# Editing a nanobody against a SAR202 thioesterase

Our target is a thioesterase from the SAR202 cluster.

Target sequence: MNNNSDQLTRNVTPGLAGEMATIVSEKNRAPHVPVFSTPSLVALFEGASARALEGYLPPGFTSVGFEVNIRHLGPAPIGATVKATSAVSRLDGKKVYFVVEAWCGSKKIGDGTHSRALVPERFGNDKRQL

Starting nanobody, numbered sequentially along the chain: EVQLVESGGGLVQPGGSLRLSCVGSGRIDRIVAMGWYRQAPGQEPEFLARIYLGGFTNYADSVKGRFTISRDLAKSTVYLQMDYLKPEDTAVYYCNALLYERGKEAWGQGTQVTVSS

Co-folded model of the target and the binder:
């Protein structure tokens, strides 16, 4: 299997992409206004990024979020569909960097960058969550 | 710098087809995805389609099934095949490239598509 960072990412190349969508609801709205929340947009970007890596990581490995640097450019109301796309832009050791975009219909409502660190699936098996 | 040049626009009757081309030059090694937007007078730009370097495609619902994005990597060219054109497809069509540097974008100059009887 992989003996270093290059082997962990050997099947991960720039341009590899994924997507994820959600419907805006009371569960993912902003607390003060009835539109899709920024934390939910971040979660959607993370999901699209993980989807882009699906099937390309060595057995026993997954990814966890490392950095998020995004703009929330526009609202999406309750009932609307928000779709996020994510594409690998570069690699840096055990980190994979992504360019992300989000859409409500034909309107871009978010964009930016995200990175994920490749970790063993047993990472976090103990009760060290916060 | 990335430069994009569109071609293939023109006048077409409803129900007809056109194929747009976009040739990229310069720092094309920085491109993560290429795509198409359109803008009619007095309206905001409308996303249409994007093709990522790895082959993944994303289409706006309004054109899904009628428009097909494709590419020729050797020629640094992306295409938009537009079928079953309607008068509401009349717009200036812009090629767009998504760059890996912090999600920056490059834009072409646009090519006019007019769908009219």
């Amino acid at each position: 299997m992989n003996n270093n960072s290059d082997q962990l990412t050997r099947n991960v190349t720039p341009g590899l992409a994924g997507e994820m969508a959600t419907i805006v609801s009371e569960k993912n709205r902003a607390p003060h206004v009835p539109v899709f929340s920024t934390p939910s947009l971040v979660a959607l970007f993370e999901g699209a990024s993980a989807r882009a890596l699906e099937g390309y990581l060595p057995p026993g490995f997954t990814s966890v979020g490392f950095e998020v640097n995004i703009r929330h450019l526009g609202p999406a109301p309750i009932g609307a569909t928000v779709k996020a796309t994510s594409a690998v832009s570069r690699l840096d050791g055990k980190k994979v960097y992504f360019v992300v975009e989000a859409w409500c219909g034909s309107k871009k409502i978010g964009d930016g960058t995200h990175s994920r660190a490749l970790v063993p699936e047993r990472f976090g098996n103990d009760k060290r969550q916060l | 710098e990335v430069q994009l040049v569109e071609s293939g626009g023109g006048l077409v009757q409803p129900g007809g087809s056109l194929r747009l081309s976009c040739v990229g030059s310069g720092r094309i090694d920085r491109i993560v995805a290429m795509g198409w937007y359109r803008q009619a007078p007095g309206q905001e730009p409308e996303f249409l389609a994007r093709i990522y370097l790895g082959g993944f495609t994303n289409y706006a619902d309004s054109v899904k099934g009628r428009f097909t994005i494709s590419r020729d990597l050797a020629k640094s060219t992306v295409y938009l095949q537009m079928d079953y054109l309607k008068p509401e497809d009349t717009a200036v069509y812009y090629c767009n490239a998504l760059l890996y540097e912090r999600g920056k974008e490059a834009w072409g100059q646009g090519t006019q598509v007019t769908v009219s009887s």

Every structure and outcome here is a computer prediction, and none is a laboratory measurement.

## Round 1: Y52T

We begin with Y52T in the nanobody's CDR2, and computed binding goes down sharply. The tyrosine lies against the target's A17 and A87 and hydrogen-bonds to its T85. With threonine, the nanobody can no longer be placed reliably. Threonine keeps a hydroxyl, so my reading is that it lacks the ring's reach and surface. We stay with the starting design.

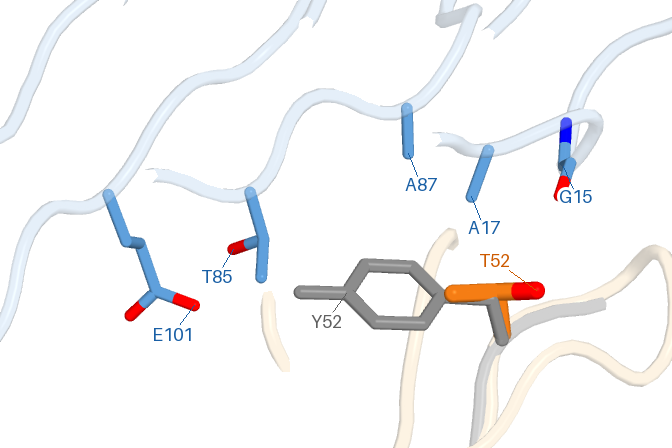
Y52T laid onto the earlier pose, with the old side chain gray, the new one orange, and target residues including A17, T85 and A87 blue. In every panel, a dashed line is a polar contact in that particular model; the text counts only contacts that most of the models share.

## Round 2: V32S

Over in CDR1, V32S is predicted to be very harmful. Valine rests against the target's S89, while the serine variant has no dependable binding arrangement. You might expect serine to pair well with serine, but the result suggests that this spot needs nonpolar bulk. The starting design remains the current lead.

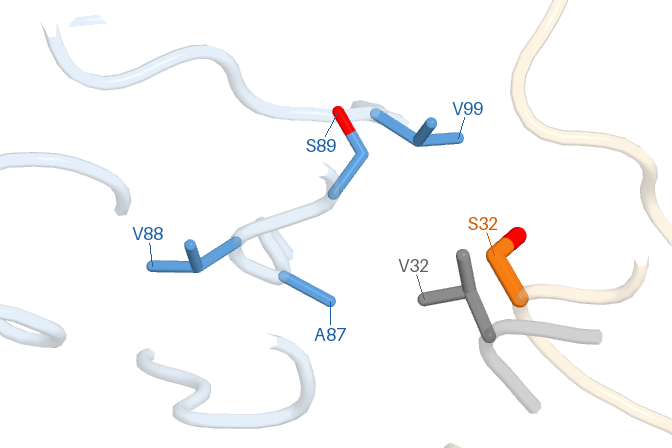
V32S beside target residues A87, V88, S89 and V99.

## Round 3: V32L

At the same position we try V32L, and predicted affinity is higher. Leucine keeps the contact with the target's S89 and also reaches its A87 and V99, plausibly covering more of a largely nonpolar patch. Elsewhere, the binder's E105 is no longer close to the like-charged target residue D111, which may contribute. We carry V32L forward.

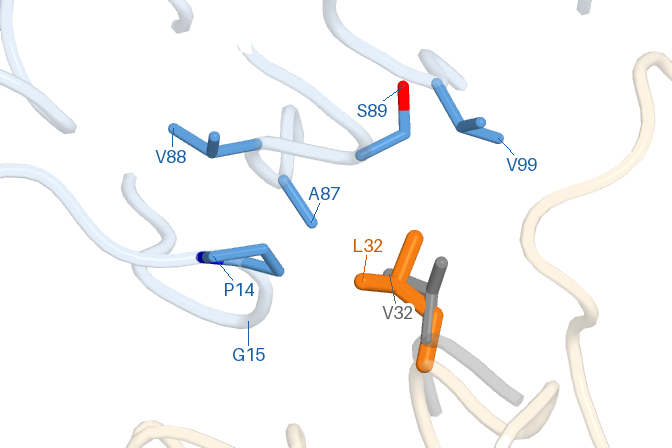
V32L with target residues including A87, S89 and V99.

## Round 4: T57I

Next comes T57I in CDR2, and the predicted effect is positive. Neither threonine nor isoleucine makes a lasting contact with the target, so the contacts don't explain the gain. An influence on the loop's shape is possible, but that is a guess. T57I joins V32L in the current lead.

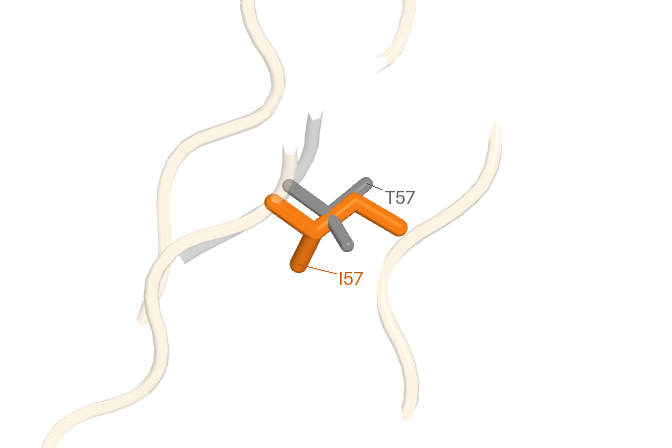
T57I, with no target residue near enough to be drawn.

## Round 5: Y52D

With Y52D, predicted affinity is far lower. Tyrosine supplies packing against the target's A17 and A87 and a hydrogen bond to its T85, whereas aspartate leaves us without a trustworthy complex. Like threonine, it is probably too small to replace the ring, and its charge may be unwelcome beside the alanines. We keep Y52.

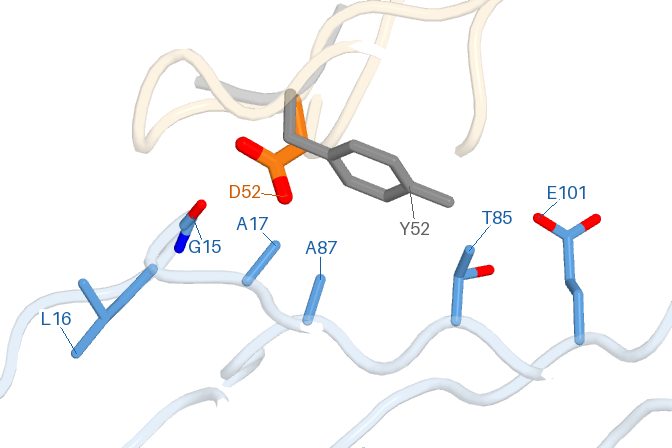
Y52D laid onto the earlier pose, with target residues including A17, T85, A87 and E101.

## Round 6: Y100K

We move to CDR3 for Y100K, and computed binding goes up. In the current lead, the tyrosine sits against the target's P14. Lysine only grazes the target's P14, S89 and V99, with no salt bridge in view. The ring appears dispensable, although these contacts don't tell us why lysine is favored. We carry Y100K forward too.

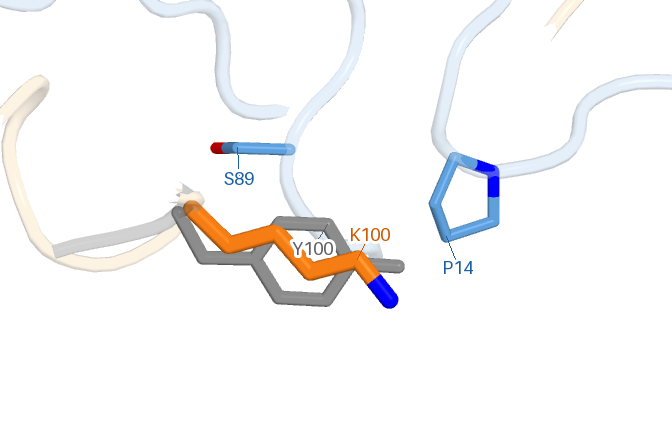
Y100K near target residues P14 and S89.

## Round 7: L32R

Back in CDR1, L32R has a strongly negative predicted effect. Leucine nestles against the target's A87, S89 and V99, but with arginine the nanobody's placement becomes uncertain. A long, charged side chain is probably hard to bury there. Taken with serine, this points to a preference for a medium-sized hydrophobic residue. L32 stays.

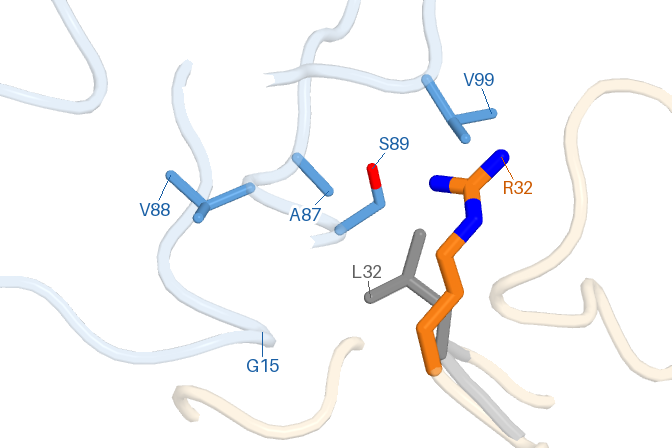
L32R laid onto the earlier pose, with target residues including A87, S89 and V99.

## Round 8: K100M

K100M leaves computed binding about where it is. Methionine settles against the target's P14, where lysine only brushes the surface. Notice that removing the charge costs nothing apparent, so lysine's advantage over tyrosine is unlikely to come from charge alone. Perhaps a slim, flexible chain is what suits this position. The current lead keeps K100.

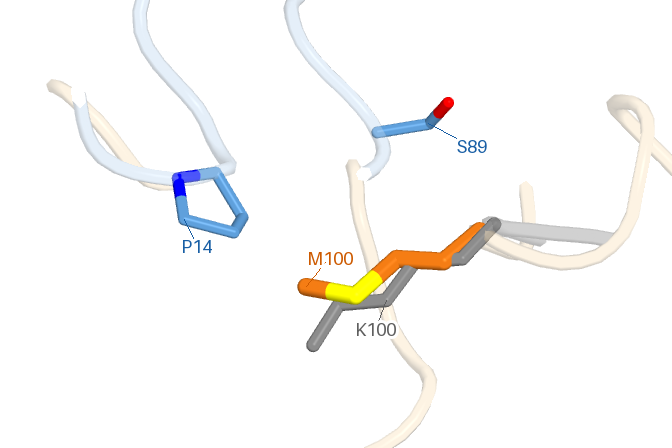
K100M beside target residues P14 and S89.

## Round 9: R102Q

Further along CDR3, R102Q is predicted to be harmless, though it brings no gain. Both arginine and glutamine lean on the target's T113, so that contact seems not to need a positive charge. We retain R102.

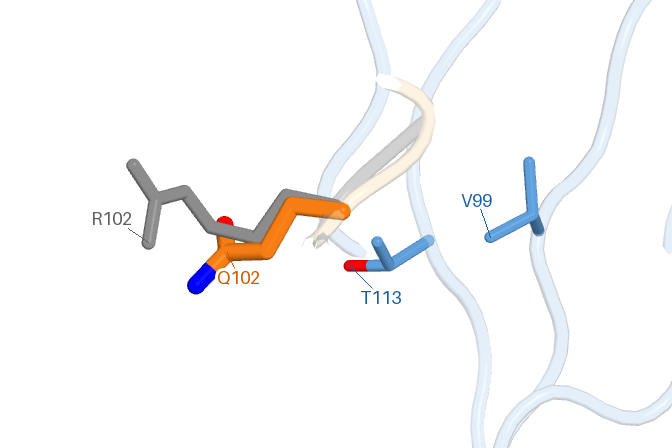
R102Q with target residues V99 and T113.

## Round 10: R102P

Now we try R102P, which is inferior by the score. Proline still meets the target's T113, but packing disappears elsewhere: between binder F47 and target S106, binder L53 and target G15, and binder L98 and target E101. Proline restricts the backbone as arginine and glutamine do not, so it may reshape CDR3 and shift how the whole nanobody sits. We drop this edit.

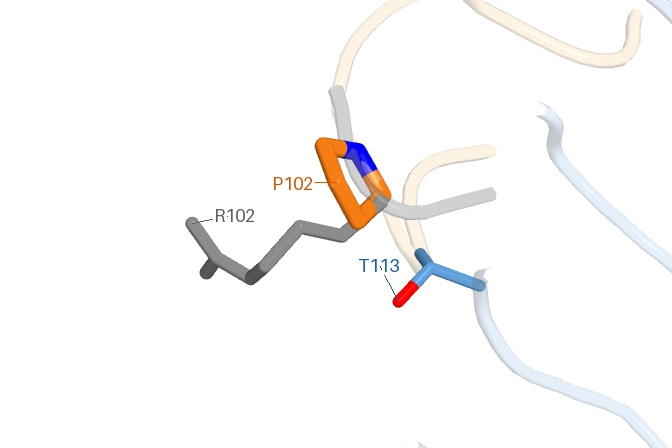
R102P next to target residue T113.

## Round 11: G103K

One residue along, G103K lowers predicted affinity. Glycine makes only glancing contact with the target's V99. Lysine instead lies against the target's R71, bringing like charges together. Repulsion is a reasonable suspect, as is the loss of glycine's backbone freedom. The current lead is unchanged.

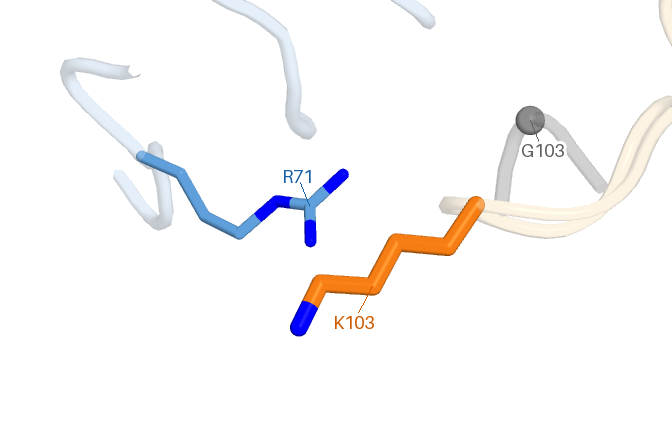
G103K near target residue R71, with the old binder laid onto the new pose.

## Round 12: G54Y

In CDR2, G54Y sends computed binding far down. The glycine's backbone hydrogen-bonds to the backbone of the target's G15. Tyrosine gives that up, while hydrogen-bonding to the target's T13 and pressing against its T13, G15 and L16. So extra contacts need not improve a design. The ring may crowd this close approach, or the loop may need a shape that glycine adopts more easily. We keep G54.

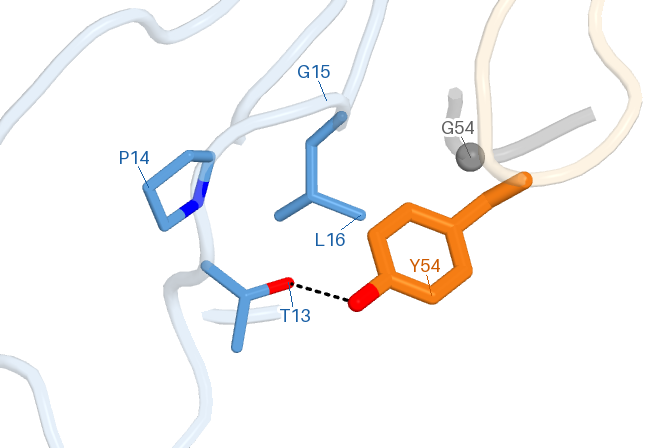
G54Y with target residues T13, P14, G15 and L16.

## Round 13: L53I

Next door, the predicted effect of L53I is neutral. Leucine contacts the target's G15, and isoleucine contacts both its P14 and G15, but the backbone hydrogen bond between binder G54 and target G15 is lost. Gain and loss may cancel. This also suggests that losing that bond is not the whole story for G54Y. L53 remains.

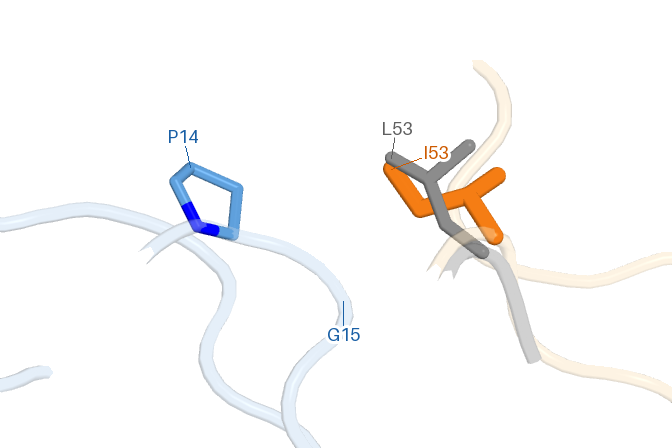
L53I beside target residues P14 and G15.

## Round 14: L99F

With L99F in CDR3, predicted affinity is essentially unchanged. Leucine and phenylalanine both just skim the target's V99, so the larger side chain apparently finds nothing more to hold. The current lead keeps L99.

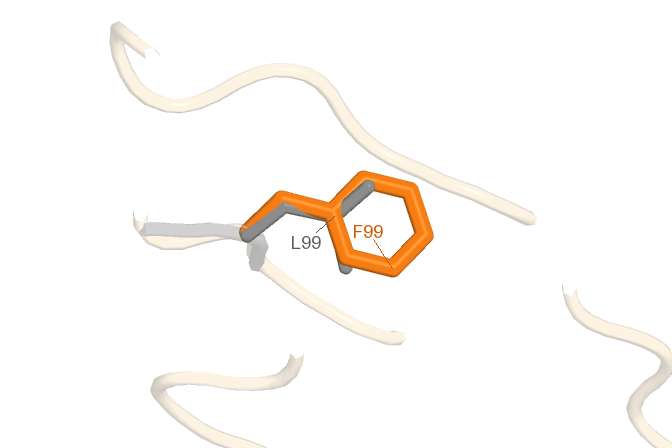
L99F, with no target residue close enough to be drawn.

## Round 15: R50Y

The CDR2 edit R50Y is far inferior by the score. Arginine forms a salt bridge with the target's E101, and tyrosine trades it for packing against the target's W103. Aromatic contact seems a poor substitute for that charge pair. The binder's E105 also lies near target E101, so arginine may help offset a cluster of negative charge. R50 stays.

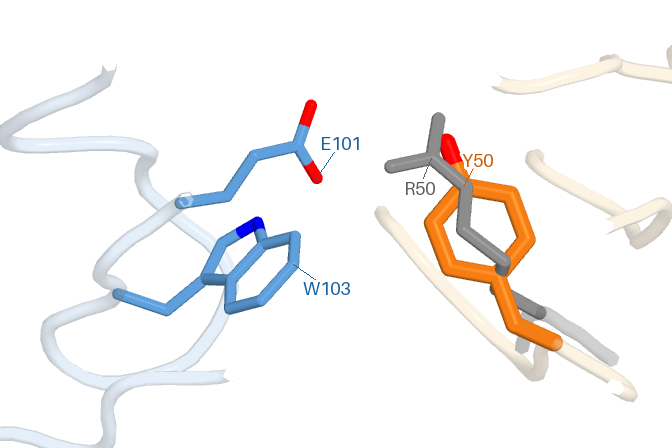
R50Y with target residues E101 and W103.

## Round 16: G103V

Returning to CDR3, G103V is predicted to be harmful. Where glycine scarcely meets the target's V99, valine sits against its D111 and G112. Valine is uncharged, so repulsion cannot explain both this result and the one for lysine. A shared explanation would be that the loop needs glycine's small size or flexibility. We keep G103.

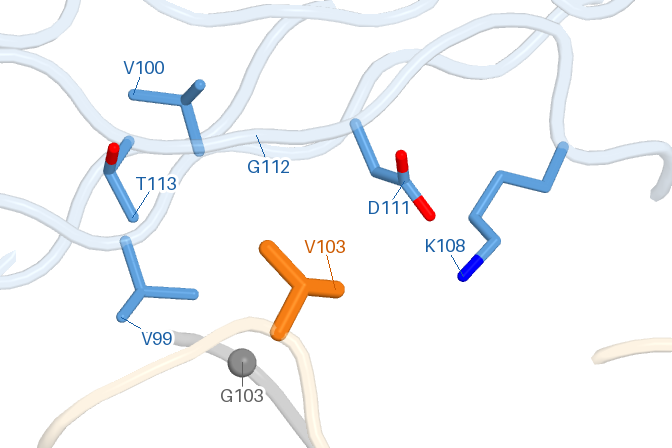
G103V with target residues including V99, D111 and G112.

## V32L, T57I and Y100K together

The best design overall carries V32L, T57I and Y100K. Its predicted affinity is far higher than that of the starting nanobody, and its interface is modelled with confidence.

Final sequence: EVQLVESGGGLVQPGGSLRLSCVGSGRIDRILAMGWYRQAPGQEPEFLARIYLGGFINYADSVKGRFTISRDLAKSTVYLQMDYLKPEDTAVYYCNALLKERGKEAWGQGTQVTVSS

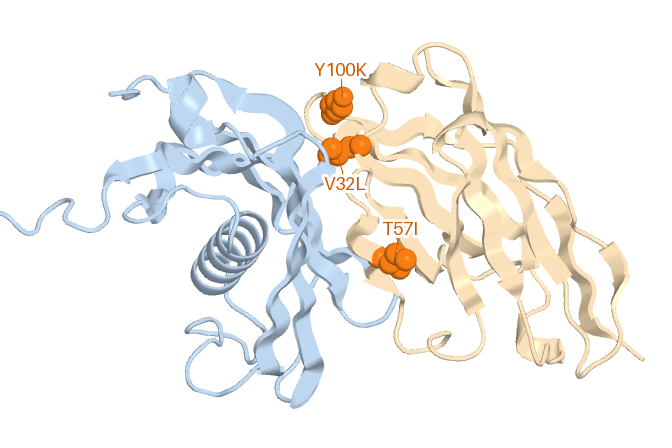
The final complex, with the target pale blue, the binder pale orange, and the side chains from V32L, T57I and Y100K as orange spheres.

So what does this target want? The predictions favor a binder that covers its exposed strands with well-fitted side chains and a matching charge. On the nanobody, that means a medium-sized hydrophobe at 32, with leucine the best of those tried, arginine at 50 facing target E101, and tyrosine at 52 spanning target A17, T85 and A87. They also favor glycine at 54 and 103. Isoleucine at 57 and lysine or methionine at 100 are preferred for reasons the contacts leave open.

Other modelled contacts support the interface, though no edit tests them directly. The binder's framework aromatics Y37 and F47 lie against target W103, and its F56 covers target A17 through E19. Binder N58 hydrogen-bonds to target K83, and binder L98 rests on target V99 and E101. The binder's acidic E44 and E105 pair with the target's K107 and K108, respectively.

The predictions tolerate isoleucine at binder position 53, phenylalanine at 99 and glutamine at 102. They advise against polar or charged residues at 32, short replacements for Y52, giving up the R50 salt bridge, proline at 102, and adding bulk at either glycine, even when it makes new contacts.